# Side-chain changes at an antibody–ferredoxin interface

The target is a 4Fe-4S ferredoxin-type domain-containing protein from the Terrabacteria group, possibly a single domain of a larger chain. Its binding site combines the helical residues I24, Q27, F28, L55, I58 and R59 with loop residues including C22, R23, C29, P30, C53, R54 and P61.

Target sequence: MAEPENNAKYDIEVNRKFCKNCRICIQFCPTGVYTEDDLGGPIIKFPEKCNNCRLCVIRCPEFAIKVEPKK

Starting antibody Fv: VH: EVQLVESGGGLVQPGGSLRLSCAASGFISDEDLNHWVRQAPGKGLEWVGLILLATGVTIYDPKFQDRATISADNSKNTAYLQMNSLRAEDTAVYYCAREGLDRQFYWGQGTLVTVSS VL: DIQMTQSPSSLSASVGDRVTITCRASRDIFKFLNWYQQKPGKAPKVLIYYADRLKEGVPSRFSGSGSGTDYTLTISSLQPEDFATYYCLQDYSTHFTFGQGTKVEIK

Computed backbone of the complex, before any changes:
């Protein structure tokens, strides 16, 4: 299935080597950017909904998530 | 070192409101979370809610959601808790706490709110 | 809502004793559990976050363990300054909940 086109203002990167699939970023995203894969890890499904609130970055115990403005 | 000072406690009548302040000084980051926690006399700790200072995003315990408002004024390095429709069971010491990216928690000394006729 | 059941509610111990306090969550909290110490008239202090990570400056006699729903705080050799009330907190759900506390008293 093709990814939907979006006008996201932010690039979201998940370092899968650090991620422990704890679900905290999914749980705390107020705008619903992430969905959950079968292992509990984040899928960046709706990056256009990201408003850079920083909750996922701050709450991640492994510091696996970076969110930066698009250039 | 971050220092937090709560203020705005005191005696309030049932049905009244409280507005508490948490002024921060020292090293301050807008990526901190500012928590409100209360403790009724002789009882355990109860989390009320938080604000993420960088964005103003708030999260509340559902039991307070309809009558509590957490806000911040970053130009004054101050977070606020407003609660309405106070009852006797809202009598407590109210703490603010800051949680930084370094996992350090800084707590104020608390401010007592007494709800009594 | 995630309910936290902390046990025991109080205990008496002597200096040098090994002390164990447990918290049970009503569902999986994926190690999002913190331990706090509170002395009378004082604000709480964090001891342990993310179940088993010791806060900088906290003595190494404190340790945390657990996963899923069952979590434990251990004091390997109780010291006089450790007589306090201890709380767990889950911070997995969008609304955090504390355990009811465990008072550790001198025997």
């Amino acid at each position: 299935m093709a990814e939907p086109e979006n006008n996201a203002k932010y690039d979201i990167e998940v370092n899968r080597k650090f991620c422990k699939n704890c679900r905290i970023c999914i749980q705390f995203c107020p705008t619903g950017v992430y969905t959950e894969d079968d292992l509990g890890g984040p899928i960046i499904k709706f990056p256009e909904k990201c408003n850079n609130c920083r909750l996922c970055v701050i709450r991640c115990p492994e510091f696996a998530i970076k969110v930066e403005p698009k250039k | 070192e971050v220092q937090l000072v709560e203020s705005g406690g005191g005696l309030v009548q049932p049905g009244g409101s409280l507005r508490l302040s948490c002024a921060a000084s020292g090293f301050i980051s807008d990526e901190d979370l500012n928590h409100w926690v209360r403790q009724a006399p002789g009882k355990g700790l109860e989390w009320v809610g938080l604000i993420l200072l960088a964005t103003g995003v708030t999260i509340y315990d559902p039991k307070f959601q309809d009558r509590a408002t957490i806000s911040a004024d970053n130009s004054k390095n101050t977070a606020y808790l407003q609660m309405n429709s106070l009852r006797a069971e809202d009598t407590a010491v109210y703490y603010c706490a800051r949680e930084g990216l370094d996992r350090q928690f800084y707590w104020g000394q608390g401010t007592l709110v007494t709800v009594s006729s | 809502d995630i309910q936290m059941t902390q046990s025991p509610s109080s205990l008496s111990a002597s200096v040098g004793d090994r002390v164990t306090i447990t918290c049970r969550a009503s569902r999986d909290i994926f190690k999002f559990l913190n331990w706090y110490q509170q002395k009378p008239g004082k604000a709480p202090k964090v001891l342990i976050y993310y179940a088993d990570r010791l806060k900088e400056g906290v003595p190494s006699r404190f340790s945390g363990s657990g996963s899923g729903t069952d979590y434990t705080l251990t004091i390997s050799s109780l010291q006089p300054e450790d007589f306090a009330t201890y709380y767990c907190l889950q911070d997995y759900s969008t609304h955090f909940t504390f355990g009811q506390g465990t008072k550790v008293e001198i025997k």

Antibody residues carry the prefix H: (heavy chain) or L: (light chain), and target residues have none. Numbering runs sequentially along each chain. All structures and binding outcomes here are computed, and none has been tested by experiment. Each step modifies the current lead, the best design so far, and is compared with it.

## Contacts with I58, F28 and R23

The first step, H:L101F in CDR-H3, leaves predicted affinity essentially unchanged. Leucine and phenylalanine both rest against I58, so the position appears to tolerate either hydrophobic shape. The leucine stays.

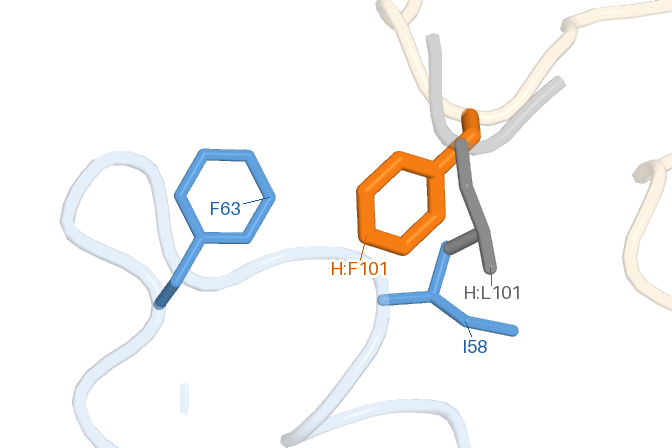
H:L101F near I58 and F63, with the old side chain in gray, the new one in orange and target residues in blue. Only one of the repeated predictions is pictured each time, with dashes for its possible hydrogen bonds; only those that persist from model to model count as bonds in the text.

Combining H:I59A in CDR-H2 with L:F30L in CDR-L1 gives a design that scores far below the current lead. The original isoleucine touches F28 and the phenylalanine lies against R23, but the variant cannot be placed reliably on the target. Both changes remove hydrophobic bulk, though their separate effects are unresolved here. Neither is kept.

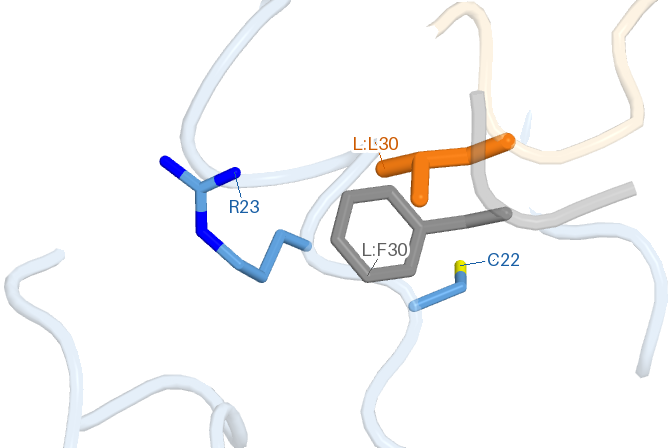
L:F30L beside C22 and R23.

With L:Y92T in CDR-L3, predicted affinity decreases. The tyrosine spans R23, I24 and Q27, a surface that a short threonine probably cannot cover. The variant's binding geometry is uncertain, and tyrosine is retained.

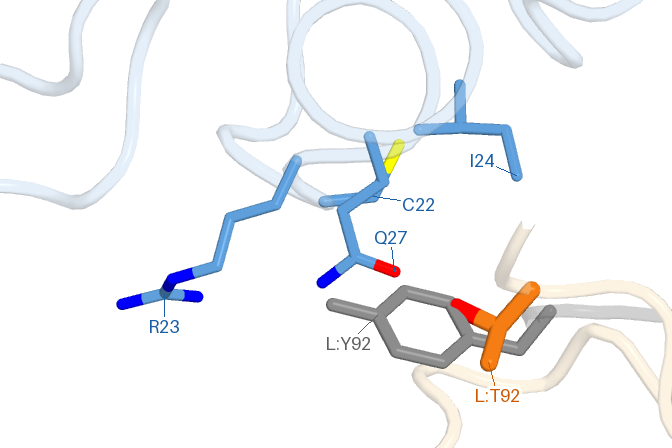
L:Y92T with C22, R23, I24 and Q27.

## The light chain beside F28 and C22

L:T94M, also in CDR-L3, is expected to give a stronger binder. Threonine only grazes Q27 and F28, whereas the longer, flexible methionine settles against the F28 ring, a natural partner for its sulfur-containing side chain. The heavy chain adjusts too: H:I59 moves from F28 to L55, H:T55 reaches R54 and H:V57 meets C53, while L:Y50 leaves P61. Better nonpolar coverage plausibly explains the gain, and this design becomes the current lead.

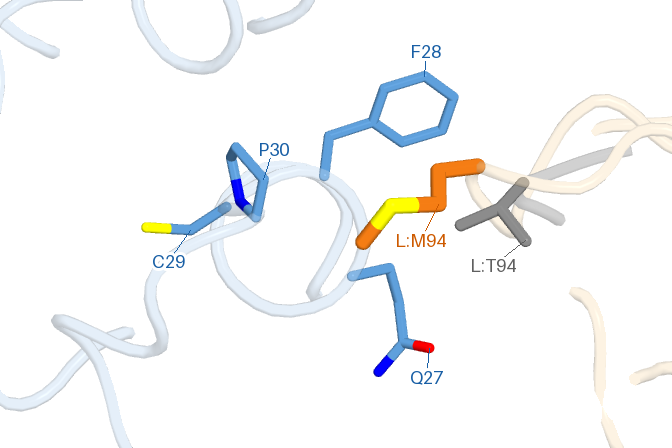
L:T94M alongside Q27, F28, C29 and P30.

Made on its own, L:F30L scores below the current lead. Leucine touches C22 where phenylalanine touched R23, and H:E31 loses contact with I58. These small shifts do not clearly account for the decline, and the change is set aside.

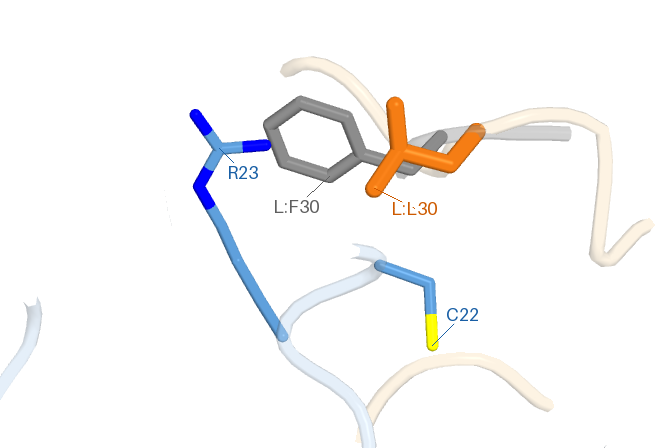
L:F30L as a single change, near C22 and R23.

Predicted affinity decreases with L:M94Q. Glutamine still reaches F28 and adds a hydrogen bond to the Q27 backbone. Elsewhere H:L33 replaces H:E31 against I58, and H:I59 parts from L55. The new bond may not repay the cost of burying an amide beside an aromatic ring, and methionine remains.

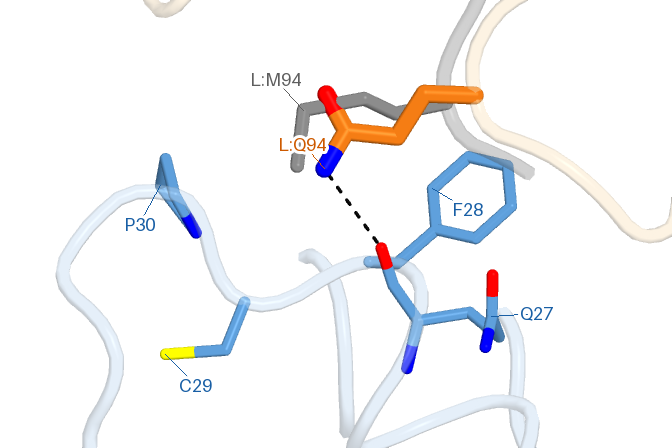
L:M94Q with Q27, F28, C29 and P30.

The L:F30Q variant scores level with the current lead and is not adopted. Like leucine, glutamine exchanges R23 for C22, so that exchange alone is unlikely to explain the leucine result. Here L:R27 also gains a hydrogen bond to Q27, L:Y92 gains one to the C22 backbone, and H:L33 meets R59. These additions may compensate for the missing ring.

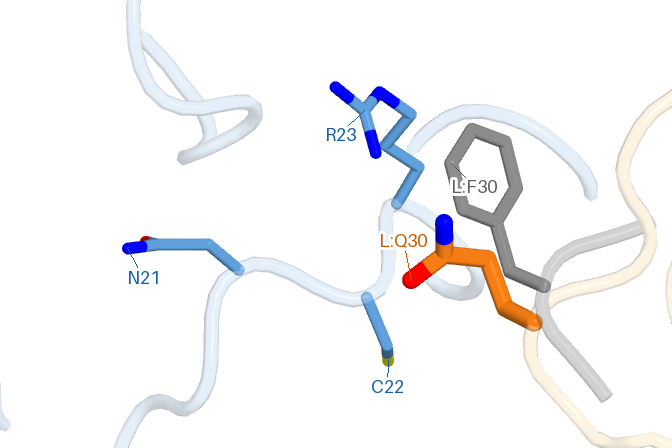
L:F30Q next to N21, C22 and R23.

## The surface between R59 and F28

H:R103T in CDR-H3 is expected to give a much weaker binder. The arginine lies against R59 despite their shared positive charge, while threonine keeps no stable contact with the target. H:T55 also loses R54 and H:V57 loses L55, although the light chain gains contacts with I24, R59 and P61. Arginine's reach seems to be worth more than any relief of repulsion, and it is preserved.

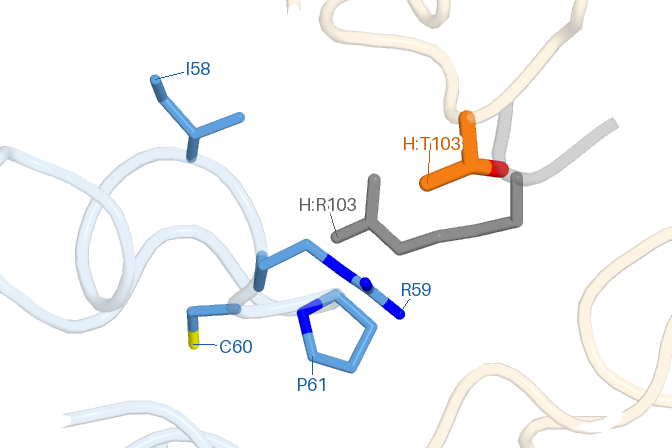
H:R103T near I58, R59, C60 and P61.

L:M94D brings a large decrease in predicted affinity. Aspartate gives up methionine's packing on F28 and only brushes that residue and Q27. H:I59 returns to F28 and L:Y50 to P61, much as in the starting design. A short, charged side chain is probably ill suited to this nonpolar patch, and the change is discarded.

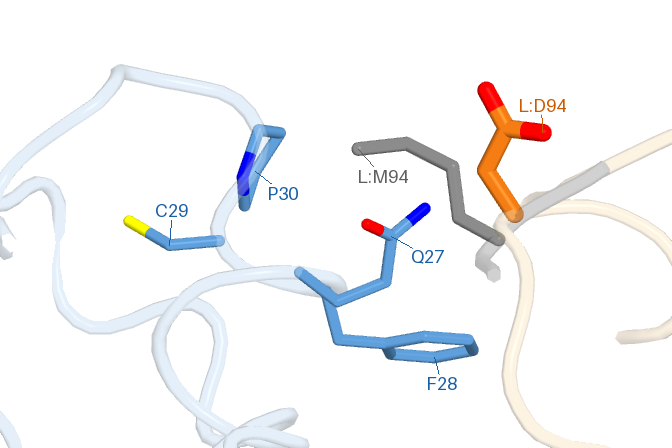
L:M94D facing Q27, F28, C29 and P30.

The design carrying H:L33W in CDR-H1 scores far below the current lead. Leucine sits at the limit of contact with L55 and R59, whereas tryptophan presses against both and against F28. However, H:L52 slips from R54 and I58 toward C53, and H:T55 loses its hydrogen bond to the C53 backbone. The large ring appears to displace CDR-H2, and leucine stays.

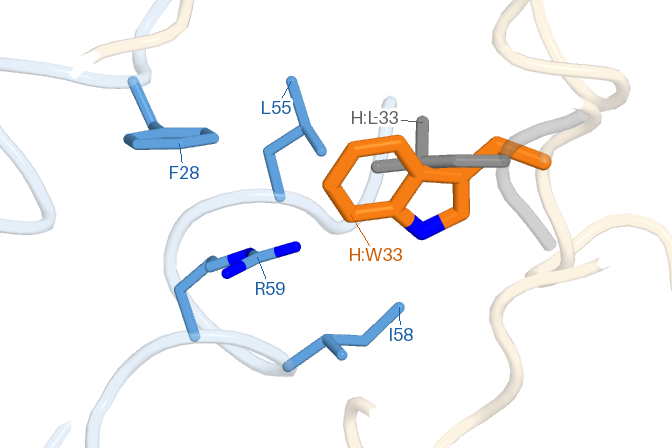
H:L33W with F28, L55, I58 and R59, the old binder superimposed on the new pose.

## CDR-H2 and the surrounding loops

Predicted affinity increases when H:L52Y in CDR-H2 is paired with L:F30V. Tyrosine keeps leucine's partners, R54, L55 and I58, and may cover them more fully with its flat ring. Valine trades R23 for C22. H:L33 now touches I58 and R59, H:E31 withdraws from I58, and L:R27 forms a hydrogen bond to Q27. Neither change is tested alone, so the credit belongs to the pair, and both enter the current lead.

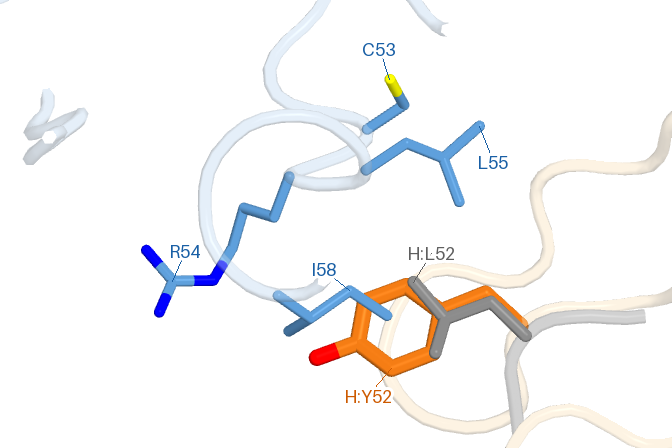
H:L52Y against C53, R54, L55 and I58.

Together, H:T55I in CDR-H2 and L:Y92H are expected to make a much weaker binder. Isoleucine, which lacks threonine's hydroxyl, still touches R54 but loses both the packing on C53 and the hydrogen bond to its backbone. Histidine preserves tyrosine's contacts with R23, I24 and Q27 and its bond to the C22 backbone, and L:D28 gains a salt bridge with R23. The loss at C53 is a plausible cause, but the two changes cannot be separated. Both are dropped.

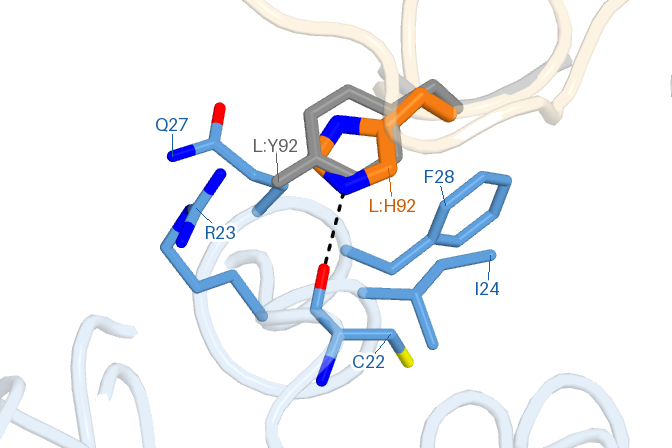
L:Y92H among C22, R23, I24, Q27 and F28.

H:I59W sharply decreases predicted affinity. Isoleucine touches P30 and L55, while tryptophan keeps only L55. H:Y52 shifts from R54 to C53 and bonds to its backbone in place of H:T55, and H:L33 leaves I58. The added bulk seems to disturb the seating of CDR-H2, so isoleucine is retained.

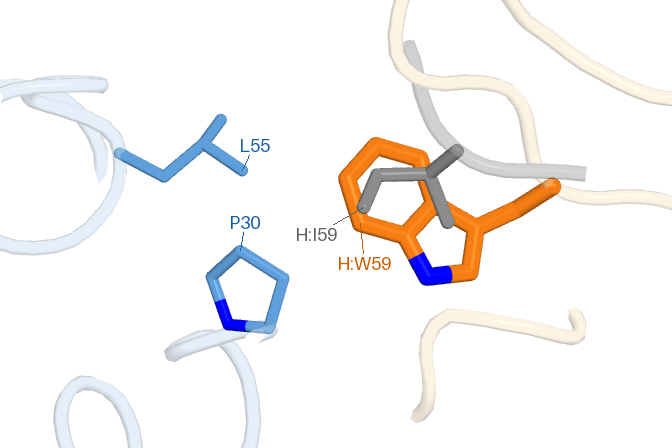
H:I59W beside P30 and L55.

With L:D91I in CDR-L3, the design scores above the current lead. Aspartate's salt bridge with R59 disappears, and the isoleucine hydrogen-bonds to R59 through its own backbone. L:M94 extends to C29, while H:L33 loses R59 and H:R103 loses a bond to the R59 backbone. The contacts do not fully explain the gain; with H:E99 already paired to R59, a second buried carboxylate may cost more than it returns. The change is carried forward.

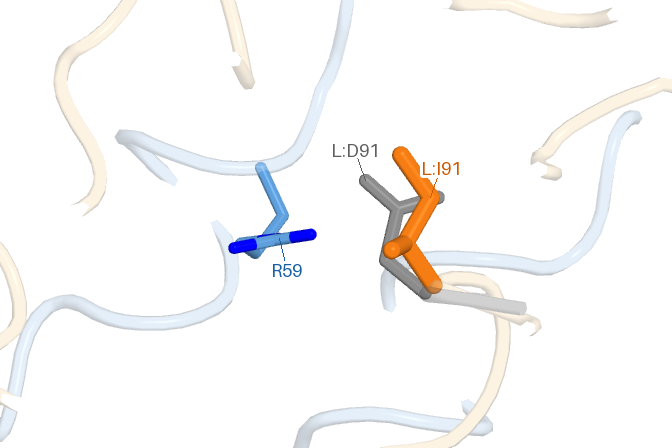
L:D91I next to R59.

The combination of H:E31W in CDR-H1 and H:Y52W scores far below the current lead. Beforehand, the glutamate only skims I58 and the tyrosine covers R54, L55 and I58; afterward, no dependable binding geometry emerges. Two tryptophans may crowd this surface, although neither can be blamed individually. The pair is rejected.

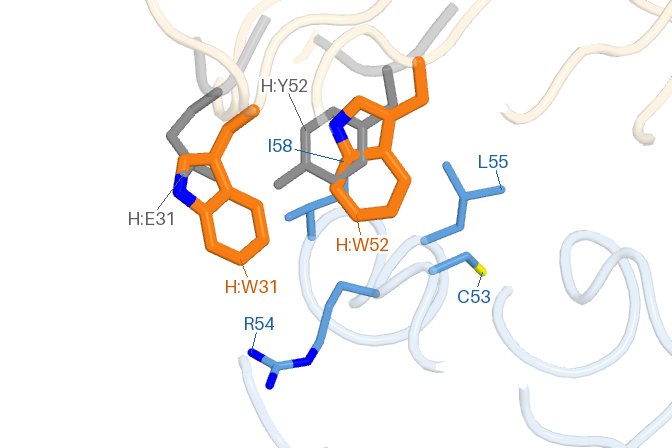
H:Y52W and H:E31W with C53, R54, L55 and I58.

## What the target asks of a binder

The best design carries H:L52Y, L:F30V, L:D91I and L:T94M. It scores far above the starting antibody, and its interface is modeled with confidence.

Final sequence: VH: EVQLVESGGGLVQPGGSLRLSCAASGFISDEDLNHWVRQAPGKGLEWVGLIYLATGVTIYDPKFQDRATISADNSKNTAYLQMNSLRAEDTAVYYCAREGLDRQFYWGQGTLVTVSS VL: DIQMTQSPSSLSASVGDRVTITCRASRDIVKFLNWYQQKPGKAPKVLIYYADRLKEGVPSRFSGSGSGTDYTLTISSLQPEDFATYYCLQIYSMHFTFGQGTKVEIK

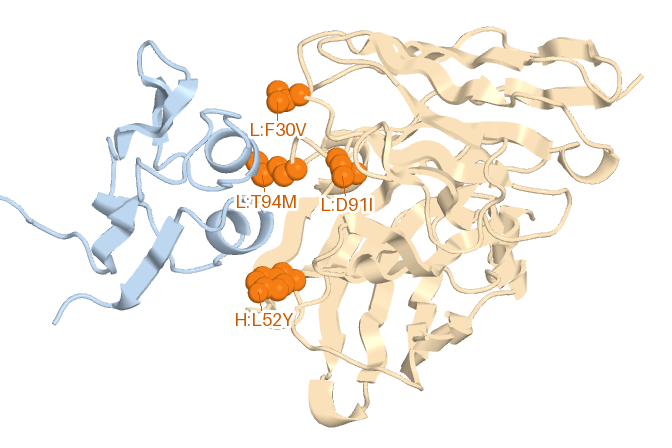
The final complex, with the target in pale blue, the binder in pale orange and side chains that differ from the start as orange spheres.

The predictions favor close nonpolar coverage of F28, L55 and I58. On the light chain, L:M94 supplies a long, flexible side chain over F28, C29 and P30, supported by L:F96 on F28. The aromatic rings of L:F32 and L:Y92 cover I24 and its neighbors. L:30 is more permissive, accepting glutamine, or valine in the company of H:Y52, although leucine fares worse.

On the heavy chain, the favored arrangement places H:Y52 across R54, L55 and I58, the small hydroxyl-bearing H:T55 at the C53 backbone, and medium-sized aliphatic residues at H:33 and H:59. Either leucine or phenylalanine serves at H:101. Around R59, the models favor keeping the H:E99 salt bridge and the long H:R103, with isoleucine preferred to aspartate at L:91.

The predictions argue against polar or charged residues at L:94, threonine at L:92 or H:103, and tryptophan at H:33 or H:59. An added contact or hydrogen bond appears to offer little when it unsettles the packing around it.